# Tuning a nanobody against a PTS EIIA domain

The target is a PTS EIIA type-2 domain-containing protein from Lactobacillaceae.

Target sequence: MHSFALSFNYHQLKEFMQMAIINENLIRLDADLATQEAVFQELSKMAYLNNRVTNQQVIVTGLKMREAETTTGFGNGIAIPHTKNKAVKKPTVIVLRNKQLINWHSLDGKPVNTIISLLVPVDRGDTHLRMLAKLSRQMMHHEFTDTLKFDDQQQILTTISAVLQEGQK

Starting nanobody, numbered sequentially along its chain: QVKLQESGGGLVQPGGSLRLSCASSVPNSFFLEMGWYRQAPGKQRELVAGIYFSIVTTYADSVKGRFTISRDDAKNTVFLQMNSLTTEDTAVYYCNATFLGPSRGREYWGQGTQVTVSS

Computed backbone of the complex, before any changes:
């Protein structure tokens, strides 16, 4: 059995990682940010450095504008900050786990240390949107949210990727 | 108690347009998923369009490019703009939403609004 890595040259693997909705570079589990604003800045920076968005400040503004409508605090220590934005080049999922708890004004009144963020382009790429819709439904399941809160990077990546692949068809 | 109320249905000629509205008795932020379903006579109910995380939209293949789902959170309302209607779009259209939080998986339906496309 050939390993997946042995069948790809470096250039092809790099392009594959940049096209995926989530990859290792979009997961950060060791953050130590003090405020919601700092989280939005970090999410935007991660997206920008991974060629997902064209402008960091536009994304920060989009996340803040969405948050101002209603809280994105899902509950149980989790927030789902998101924006549909012209600056998003590719649909993007970012997972960030923070060492300290941050006030998010969640509906359950609890602070947040686990973030799953969705950045969505304004165009209508139906396949990718169906994949993200499937991810939305998984938020109702303890097994999935426990993975976001407690598991390591590889388990998070594997779990989210499997959910996204179910939404392709 | 959560209530969803559809409006905007009616009779329209082929090629015409309608805009359906669904008003919610609670803020839209209480829902993880909101959407429009339809049921034609003698057929099973089918998903027409959905909105997830307030920003991720999906459409049935039969309506892509013709229908647009959107929401107005200040008015606790979700919309379905329907353009280029055909007789195959004739159905009762239902608003649906799935509640997030302590009532995980709880699903709410409106009473429906009739859309009739005929010459």
């Amino acid at each position: 059995m050939h390993s997946f890595a042995l069948s790809f040259n470096y250039h092809q693997l790099k392009e594959f990682m940049q096209m995926a909705i989530i990859n290792e570079n979009l997961i950060r589990l060791d953050a130590d940010l003090a405020t919601q604003e700092a989280v939005f800045q970090e999410l935007s920076k991660m997206a920008y450095l991974n060629n997902r968005v064209t402008n960091q400040q536009v994304i920060v503004t989009g996340l803040k504008m969405r948050e101002a409508e209603t809280t994105t605090g899902f509950g149980n220590g989790i927030a789902i900050p998101h924006t549909k934005n012209k600056a998003v080049k590719k649909p993007t999922v970012i997972v960030l786990r923070n060492k300290q708890l941050i006030n998010w004004h969640s509906l359950d009144g609890k602070p947040v240390n686990t973030i799953i963020s969705l950045l969505v382009p304004v165009d209508r790429g139906d396949t990718h949107l169906r994949m993200l819709a499937k991810l939305s439904r998984q938020m109702m399941h303890h097994e999935f949210t426990d993975t976001l809160k407690f598991d390591d990077q590889q388990q998070i990546l594997t779990t989210i990727s499997a959910v996204l692949q179910e939404g392709q068809k | 108690q959560v209530k969803l109320q559809e409006s905007g249905g009616g009779l329209v000629q082929p090629g015409g347009s309608l805009r359906l509205s669904c008003a919610s008795s609670v803020p839209n932020s209480f829902f993880l998923e909101m959407g429009w379903y339809r049921q034609a006579p003698g057929k099973q109910r089918e998903l027409v369009a959905g909105i997830y995380f307030s920003i991720v939209t999906t459409y049935a293949d039969s309506v892509k490019g013709r229908f647009t789902i959107s929401r107005d959170d200040a008015k606790n309302t979700v919309f379905l703009q329907m353009n280029s209607l055909t007789t195959e779009d004739t159905a009762v259209y239902y608003c649906n939403a799935t509640f997030l939080g302590p009532s995980r998986g709880r699903e709410y339906w409106g009473q429906g609004t009739q859309v009739t496309v005929s010459s």

Every structure and binding outcome described here is computed rather than measured.

## Design 1

What happens when the binder has threonine in place of Ser54, serine in place of Ile55 and valine in place of Arg104?

Result: The predicted effect is strongly negative. In the parent sequence, Ser54 hydrogen-bonds to target His82, and Ile55 rests against target His82, Lys84 and Val120. The variant cannot be placed reliably, so lost hydrophobic packing is only a possible cause.

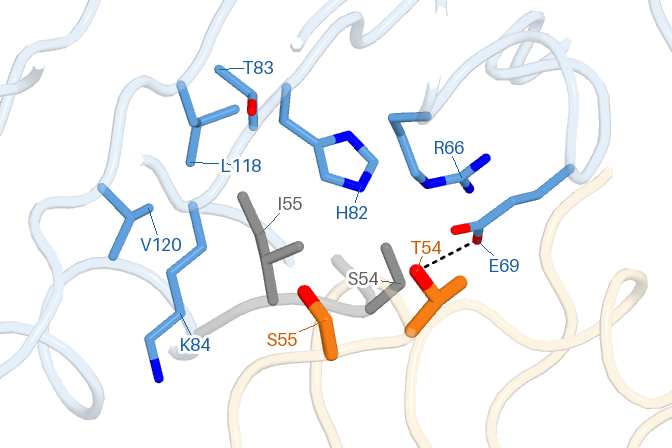
Serine in place of Ile55 and threonine in place of Ser54 near target His82 and Lys84, with old side chains gray, new ones orange and target residues blue. Each close-up shows one of several predicted models, with close polar atoms joined by dashes; the text goes by what most predictions agree on, which may be fewer bonds.

## Design 2

How does the binder fare with valine in place of Ser29, leucine in place of Phe53 and isoleucine in place of Arg104?

Result: It scores below the parent sequence. Val29 still meets target Thr70, but the smaller Leu53 misses target Leu135 and Met139, and position 104 loses its faint contact with target Met140.

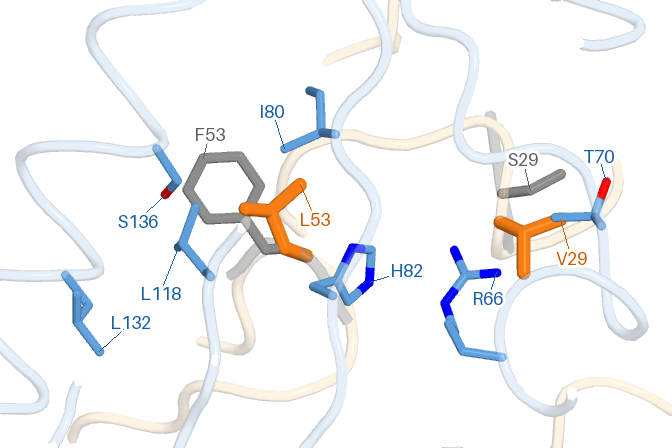
Leucine in place of Phe53 and valine in place of Ser29, with target Thr70 and Ile80.

## Design 3

What does leucine in place of Phe53 do alone?

Result: The predicted effect is neutral, and the parent sequence stays. Leucine retains target Ile80, Ser136 and the backbone hydrogen bond to target His82, which apparently suffices. The previous decline therefore probably involves the other changes.

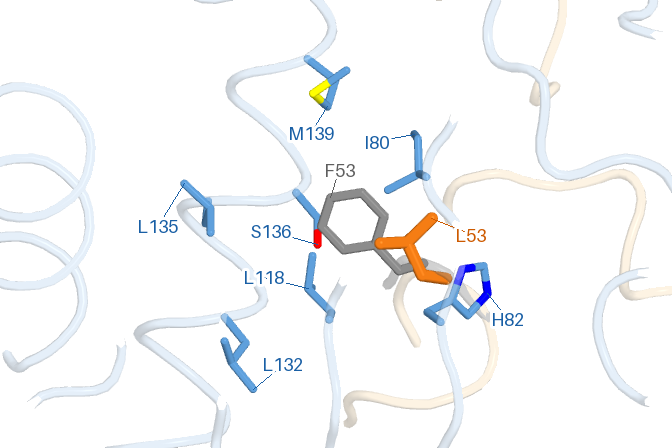
Leucine in place of Phe53, among target Ile80, Leu118 and Leu135.

## Design 4

What about phenylalanine in place of Tyr52, lysine in place of Arg104 and proline in place of Gly105?

Result: The predicted effect is positive, and this becomes the parent sequence. Phe52 still covers target Ala133 and Ser136, while Lys104 has no lasting partner. Pro105 settles against target Met140, and binder Leu32, Glu33 and Pro102 gain contacts. Proline may stiffen CDR3 usefully, though its contribution is not isolated.

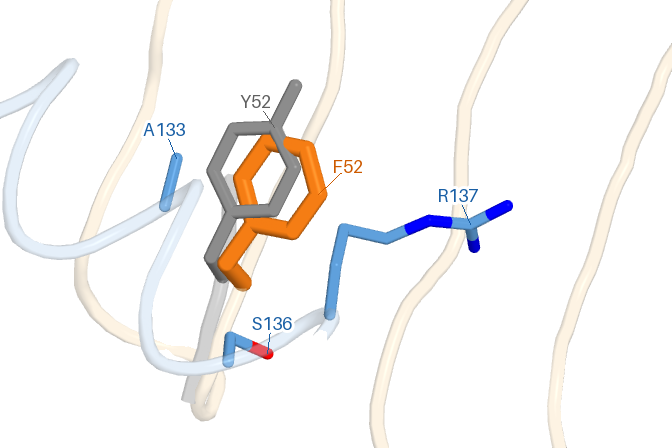
Phenylalanine in place of Tyr52, beside target Ala133 and Ser136.

## Design 5

What follows from valine in place of Thr98 and glycine in place of Ser103?

Result: The design scores far above the parent sequence, and both changes are kept. Val98 meets target Met140 as threonine does, but without a hydroxyl, which may suit that nonpolar neighbor. Gly103 makes no steady contact but could alter the loop's shape. Binder Leu32 also gains contact with target Ser136.

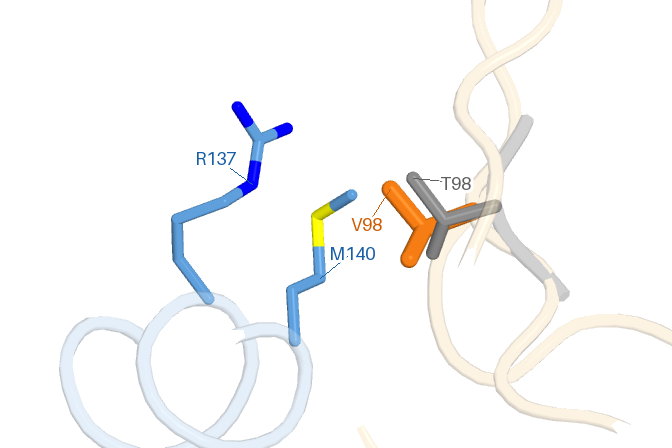
Valine in place of Thr98, near target Arg137 and Met140.

## Design 6

What is the effect of tyrosine in place of Phe52 and methionine in place of Arg106?

Result: The design scores about level with the parent sequence, which stays. Either ring covers target Ala133 and Ser136, and position 106 only grazes target Met140. The hydroxyl at position 52 seems to matter little.

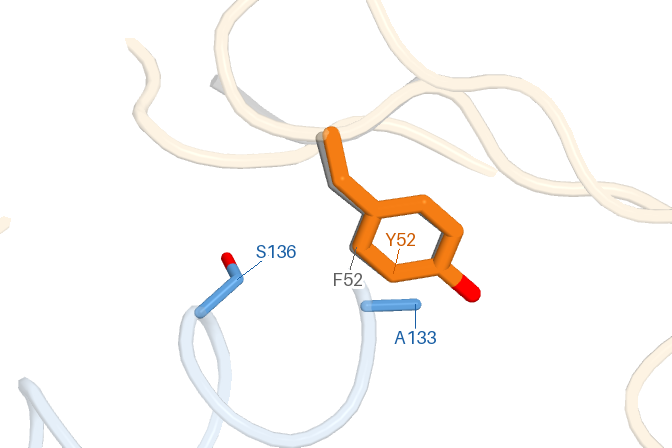
Tyrosine in place of Phe52, beside target Ala133 and Ser136.

## Design 7

How do phenylalanine in place of Val56 and isoleucine in place of Pro102 fare?

Result: They are predicted to destabilize the complex greatly. Phe56 reaches target Val120, but binder Ser54 loses its hydrogen bond to target His82, and Ile102 misses target Leu107. The ring may crowd CDR2, or CDR3 may need proline's rigidity.

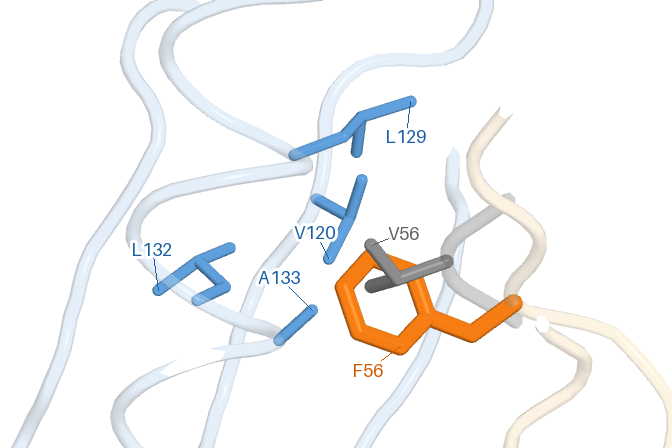
Phenylalanine in place of Val56, among target Val120, Leu129 and Leu132.

## Design 8

What comes of tyrosine in place of Phe52, leucine in place of Phe53 and aspartate in place of Thr58?

Result: The predicted effect is negative. Asp58 forms a salt bridge with target Arg130 but gives up target Leu129, and binder Ser54 again loses its hydrogen bond. The other two changes appear tolerated in earlier designs, which casts suspicion on aspartate or the combination.

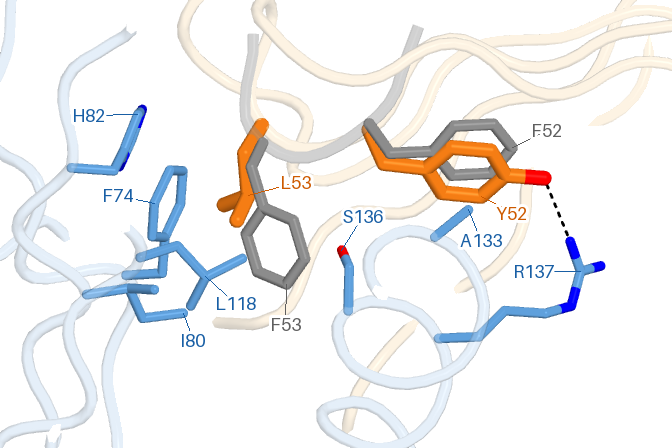
Leucine in place of Phe53 and tyrosine in place of Phe52, with target Ile80 and Ser136.

## Design 9

What happens with tryptophan in place of Ile55?

Result: The design scores far below the parent sequence. Tryptophan keeps target Thr83 and Lys84 but loses target His82 and Val120, and binder Leu32, Glu33 and Phe52 each shed a contact. The large ring probably cannot fit and shifts the binder.

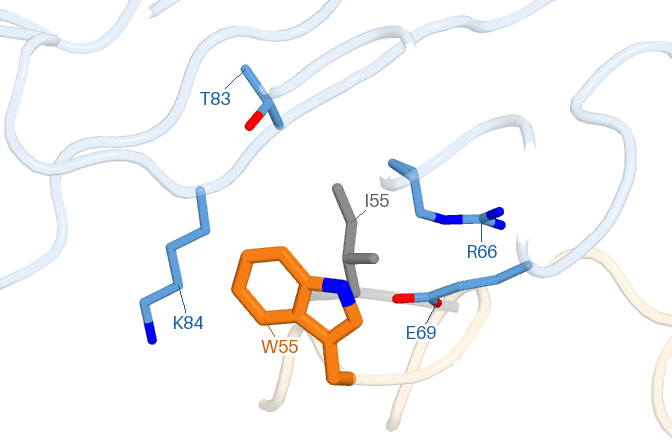
Tryptophan in place of Ile55 near target Thr83 and Lys84, with the old binder overlaid on the new pose.

## Design 10

What about valine in place of both Glu33 and Thr57, with methionine in place of Leu100?

Result: These changes are predicted to destabilize the complex. Val33 cannot reproduce glutamate's salt bridge to target Arg137 or its hydrogen bond to target Ser136. Met100 loses target Met139 and Met140, while position 57 remains peripheral. Either set of losses could be responsible.

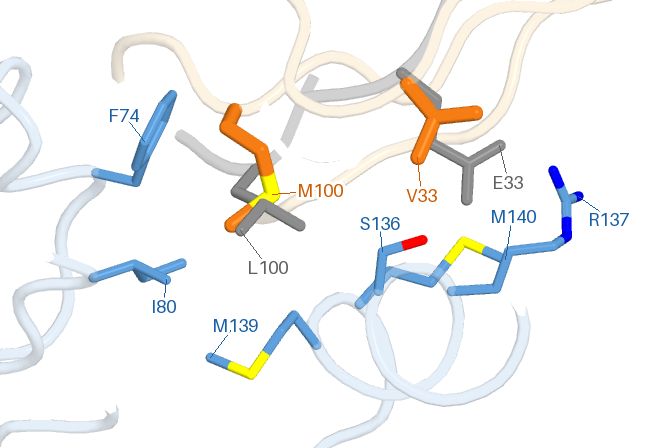
Methionine in place of Leu100 and valine in place of Glu33, with target Phe74 and Arg137.

## Design 11

How does the binder respond to leucine in place of Phe52, phenylalanine in place of Pro105 and proline in place of Glu107?

Result: The predicted effect is strongly negative. Proline cannot form Glu107's salt bridge to target Arg137, but no dependable structure emerges, so the cause remains open.

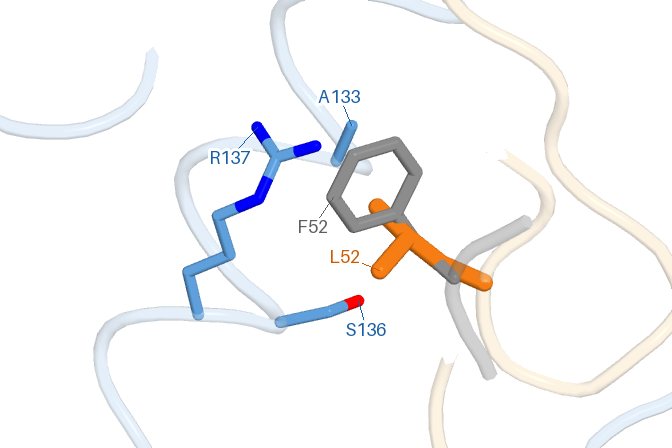
Leucine in place of Phe52, with target Ala133, Ser136 and Arg137.

## Design 12

What do tyrosine in place of Phe53 and isoleucine in place of Leu100 do?

Result: The pair scores far below the parent sequence. Tyr53 leaves the pocket lined by target Ile80, Leu118 and Leu135, plausibly because burying a hydroxyl there is costly. Ile100 also loses target Met139 and Met140, so both changes may contribute.

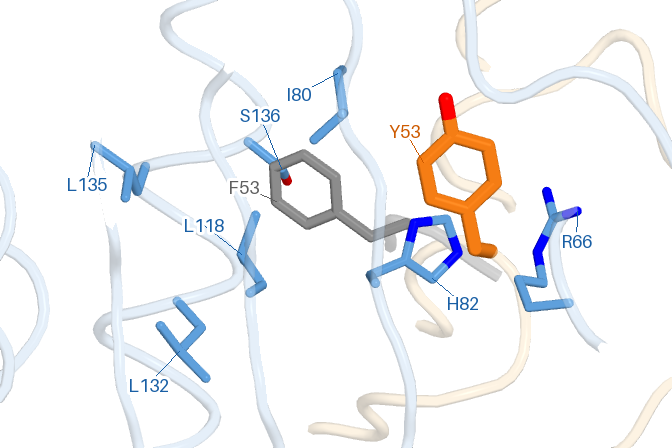
Tyrosine in place of Phe53, with target Ile80, His82 and Leu118.

## Design 13

What follows from leucine in place of Phe52 and phenylalanine in place of Pro102?

Result: They are predicted to destabilize the complex severely. Leu52 loses target Ala133, and Phe102 loses target Asp108. This echoes Designs 7 and 11, suggesting that the ring at 52, the proline at 102 or both matter.

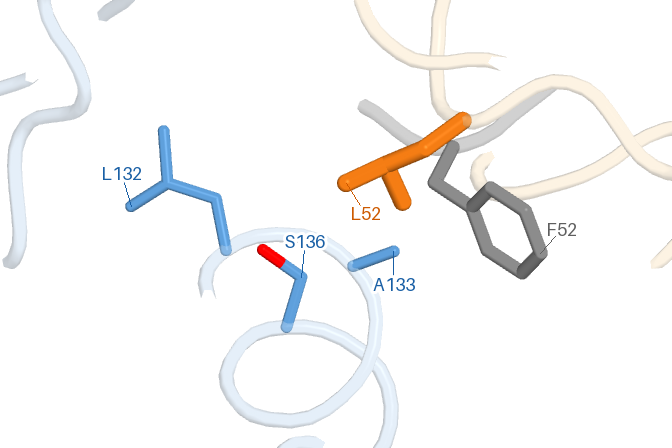
Leucine in place of Phe52, near target Leu132, Ala133 and Ser136.

## Design 14

What comes of tyrosine in place of Ser29, valine in place of Thr57 and tryptophan in place of Pro105?

Result: The design scores below the parent sequence. Trp105 adds a hydrogen bond to the backbone of target Met140, but binder Leu100 loses that residue and target Met139. Tyr29 also leaves target Thr70. The lost packing apparently outweighs the new bond.

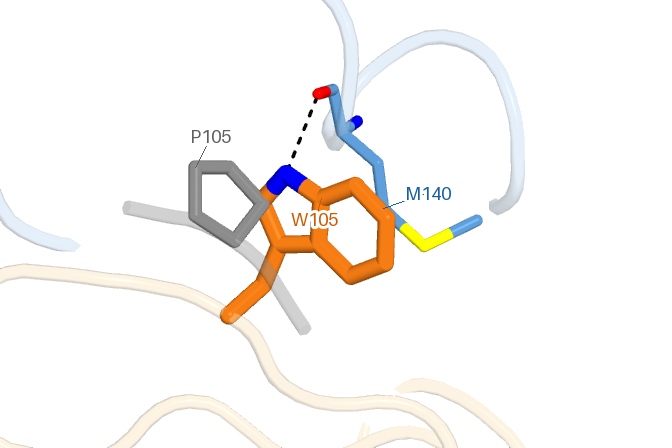
Tryptophan in place of Pro105, beside target Met140.

## Design 15

What is the effect of isoleucine in place of Val56?

Result: It is predicted to stabilize the complex and joins the parent sequence. One extra carbon reaches target Val120 while preserving contact with target Leu129 and Leu132. Phenylalanine touches the same three in Design 7, so the benefit likely lies in filling this space without disturbing nearby contacts.

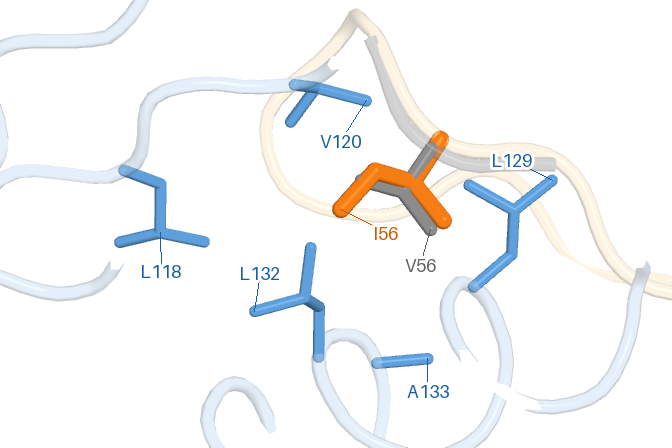
Isoleucine in place of Val56, among target Val120, Leu129 and Leu132.

## Design 16

How do tyrosine in place of Leu32, leucine in place of Phe53 and phenylalanine in place of Leu100 fare?

Result: Their predicted effect is strongly negative. Phe100 keeps leucine's partners, but Tyr32 loses target Ser136 and Met139, Leu53 loses target Leu118 and Leu135, and binder Ser54 loses its hydrogen bonds. Since Leu53 alone is neutral in Design 3, added bulk at 32 or 100 is a plausible cause.

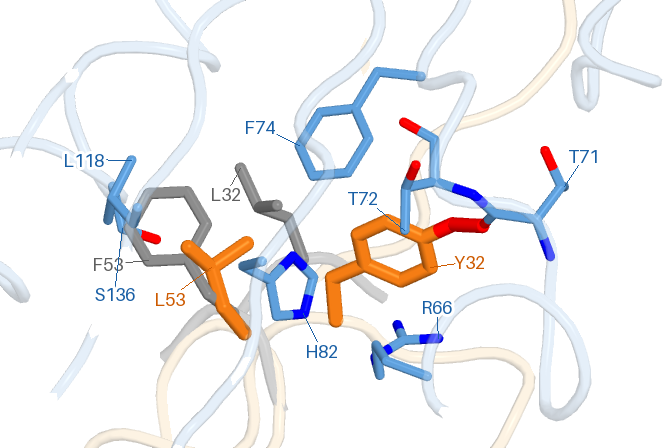
Leucine in place of Phe53 and tyrosine in place of Leu32, with target Phe74 and His82.

## Design 17

What happens with leucine in place of Phe30, aspartate in place of Ser54 and glutamate in place of Leu100?

Result: The design scores far below the parent sequence. Leu30 settles against target Leu107. Asp54 forms a salt bridge with target Arg66 but sits near the like-charged target Glu69, and Glu100 loses target Met139 and Met140. Repulsion and a charge on a nonpolar patch may both be costly.

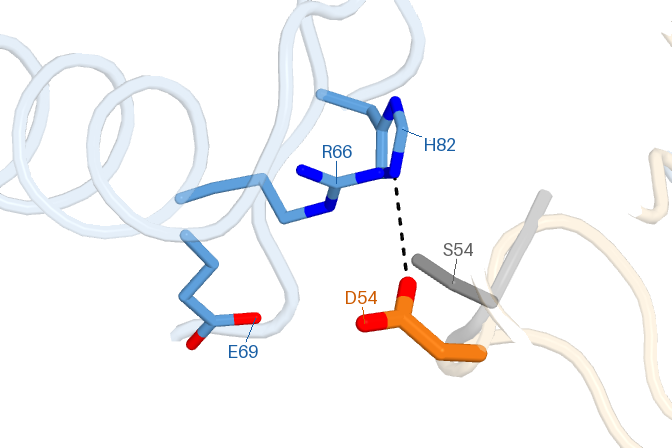
Aspartate in place of Ser54, near target Arg66, Glu69 and His82.

## What the predictions favor

Design 15 is the best overall and scores far above the start, carrying Phe52, Ile56, Val98, Gly103, Lys104 and Pro105.

Final sequence: QVKLQESGGGLVQPGGSLRLSCASSVPNSFFLEMGWYRQAPGKQRELVAGIFFSIITTYADSVKGRFTISRDDAKNTVFLQMNSLTTEDTAVYYCNAVFLGPGKPREYWGQGTQVTVSS

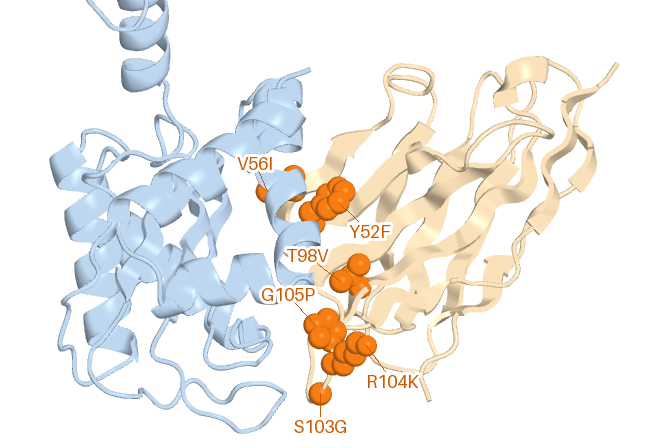
The final complex, with the target pale blue, the binder pale orange and side chains that differ from the start as orange spheres.

The predictions favor closely fitted hydrophobic side chains in CDR2: an aromatic ring at 52, Phe53 (leucine is tolerated alone) against target Ile80, Leu118 and Leu135, and isoleucines at 55 and 56 around target Val120. Compact nonpolar residues at binder positions 32, 98, 100 and 105 cover a second patch, formed by target Phe74, Met139 and Met140.

Polar contacts complete the modelled interface. Binder Glu33 pairs with target Ser136 and Arg137, and binder Ser54 with target Arg66 and His82. Binder Asp61 and Lys64, never varied, form salt bridges with target Arg130 and Asp126, respectively.

The clearest thing to avoid is tryptophan at 55. Less certainly, because the changes come in groups, the predictions disfavor large rings at 32, 56 and 105, a hydroxyl at 53, acidic residues at 54, 58 and 100, and replacing Glu33 or Pro102.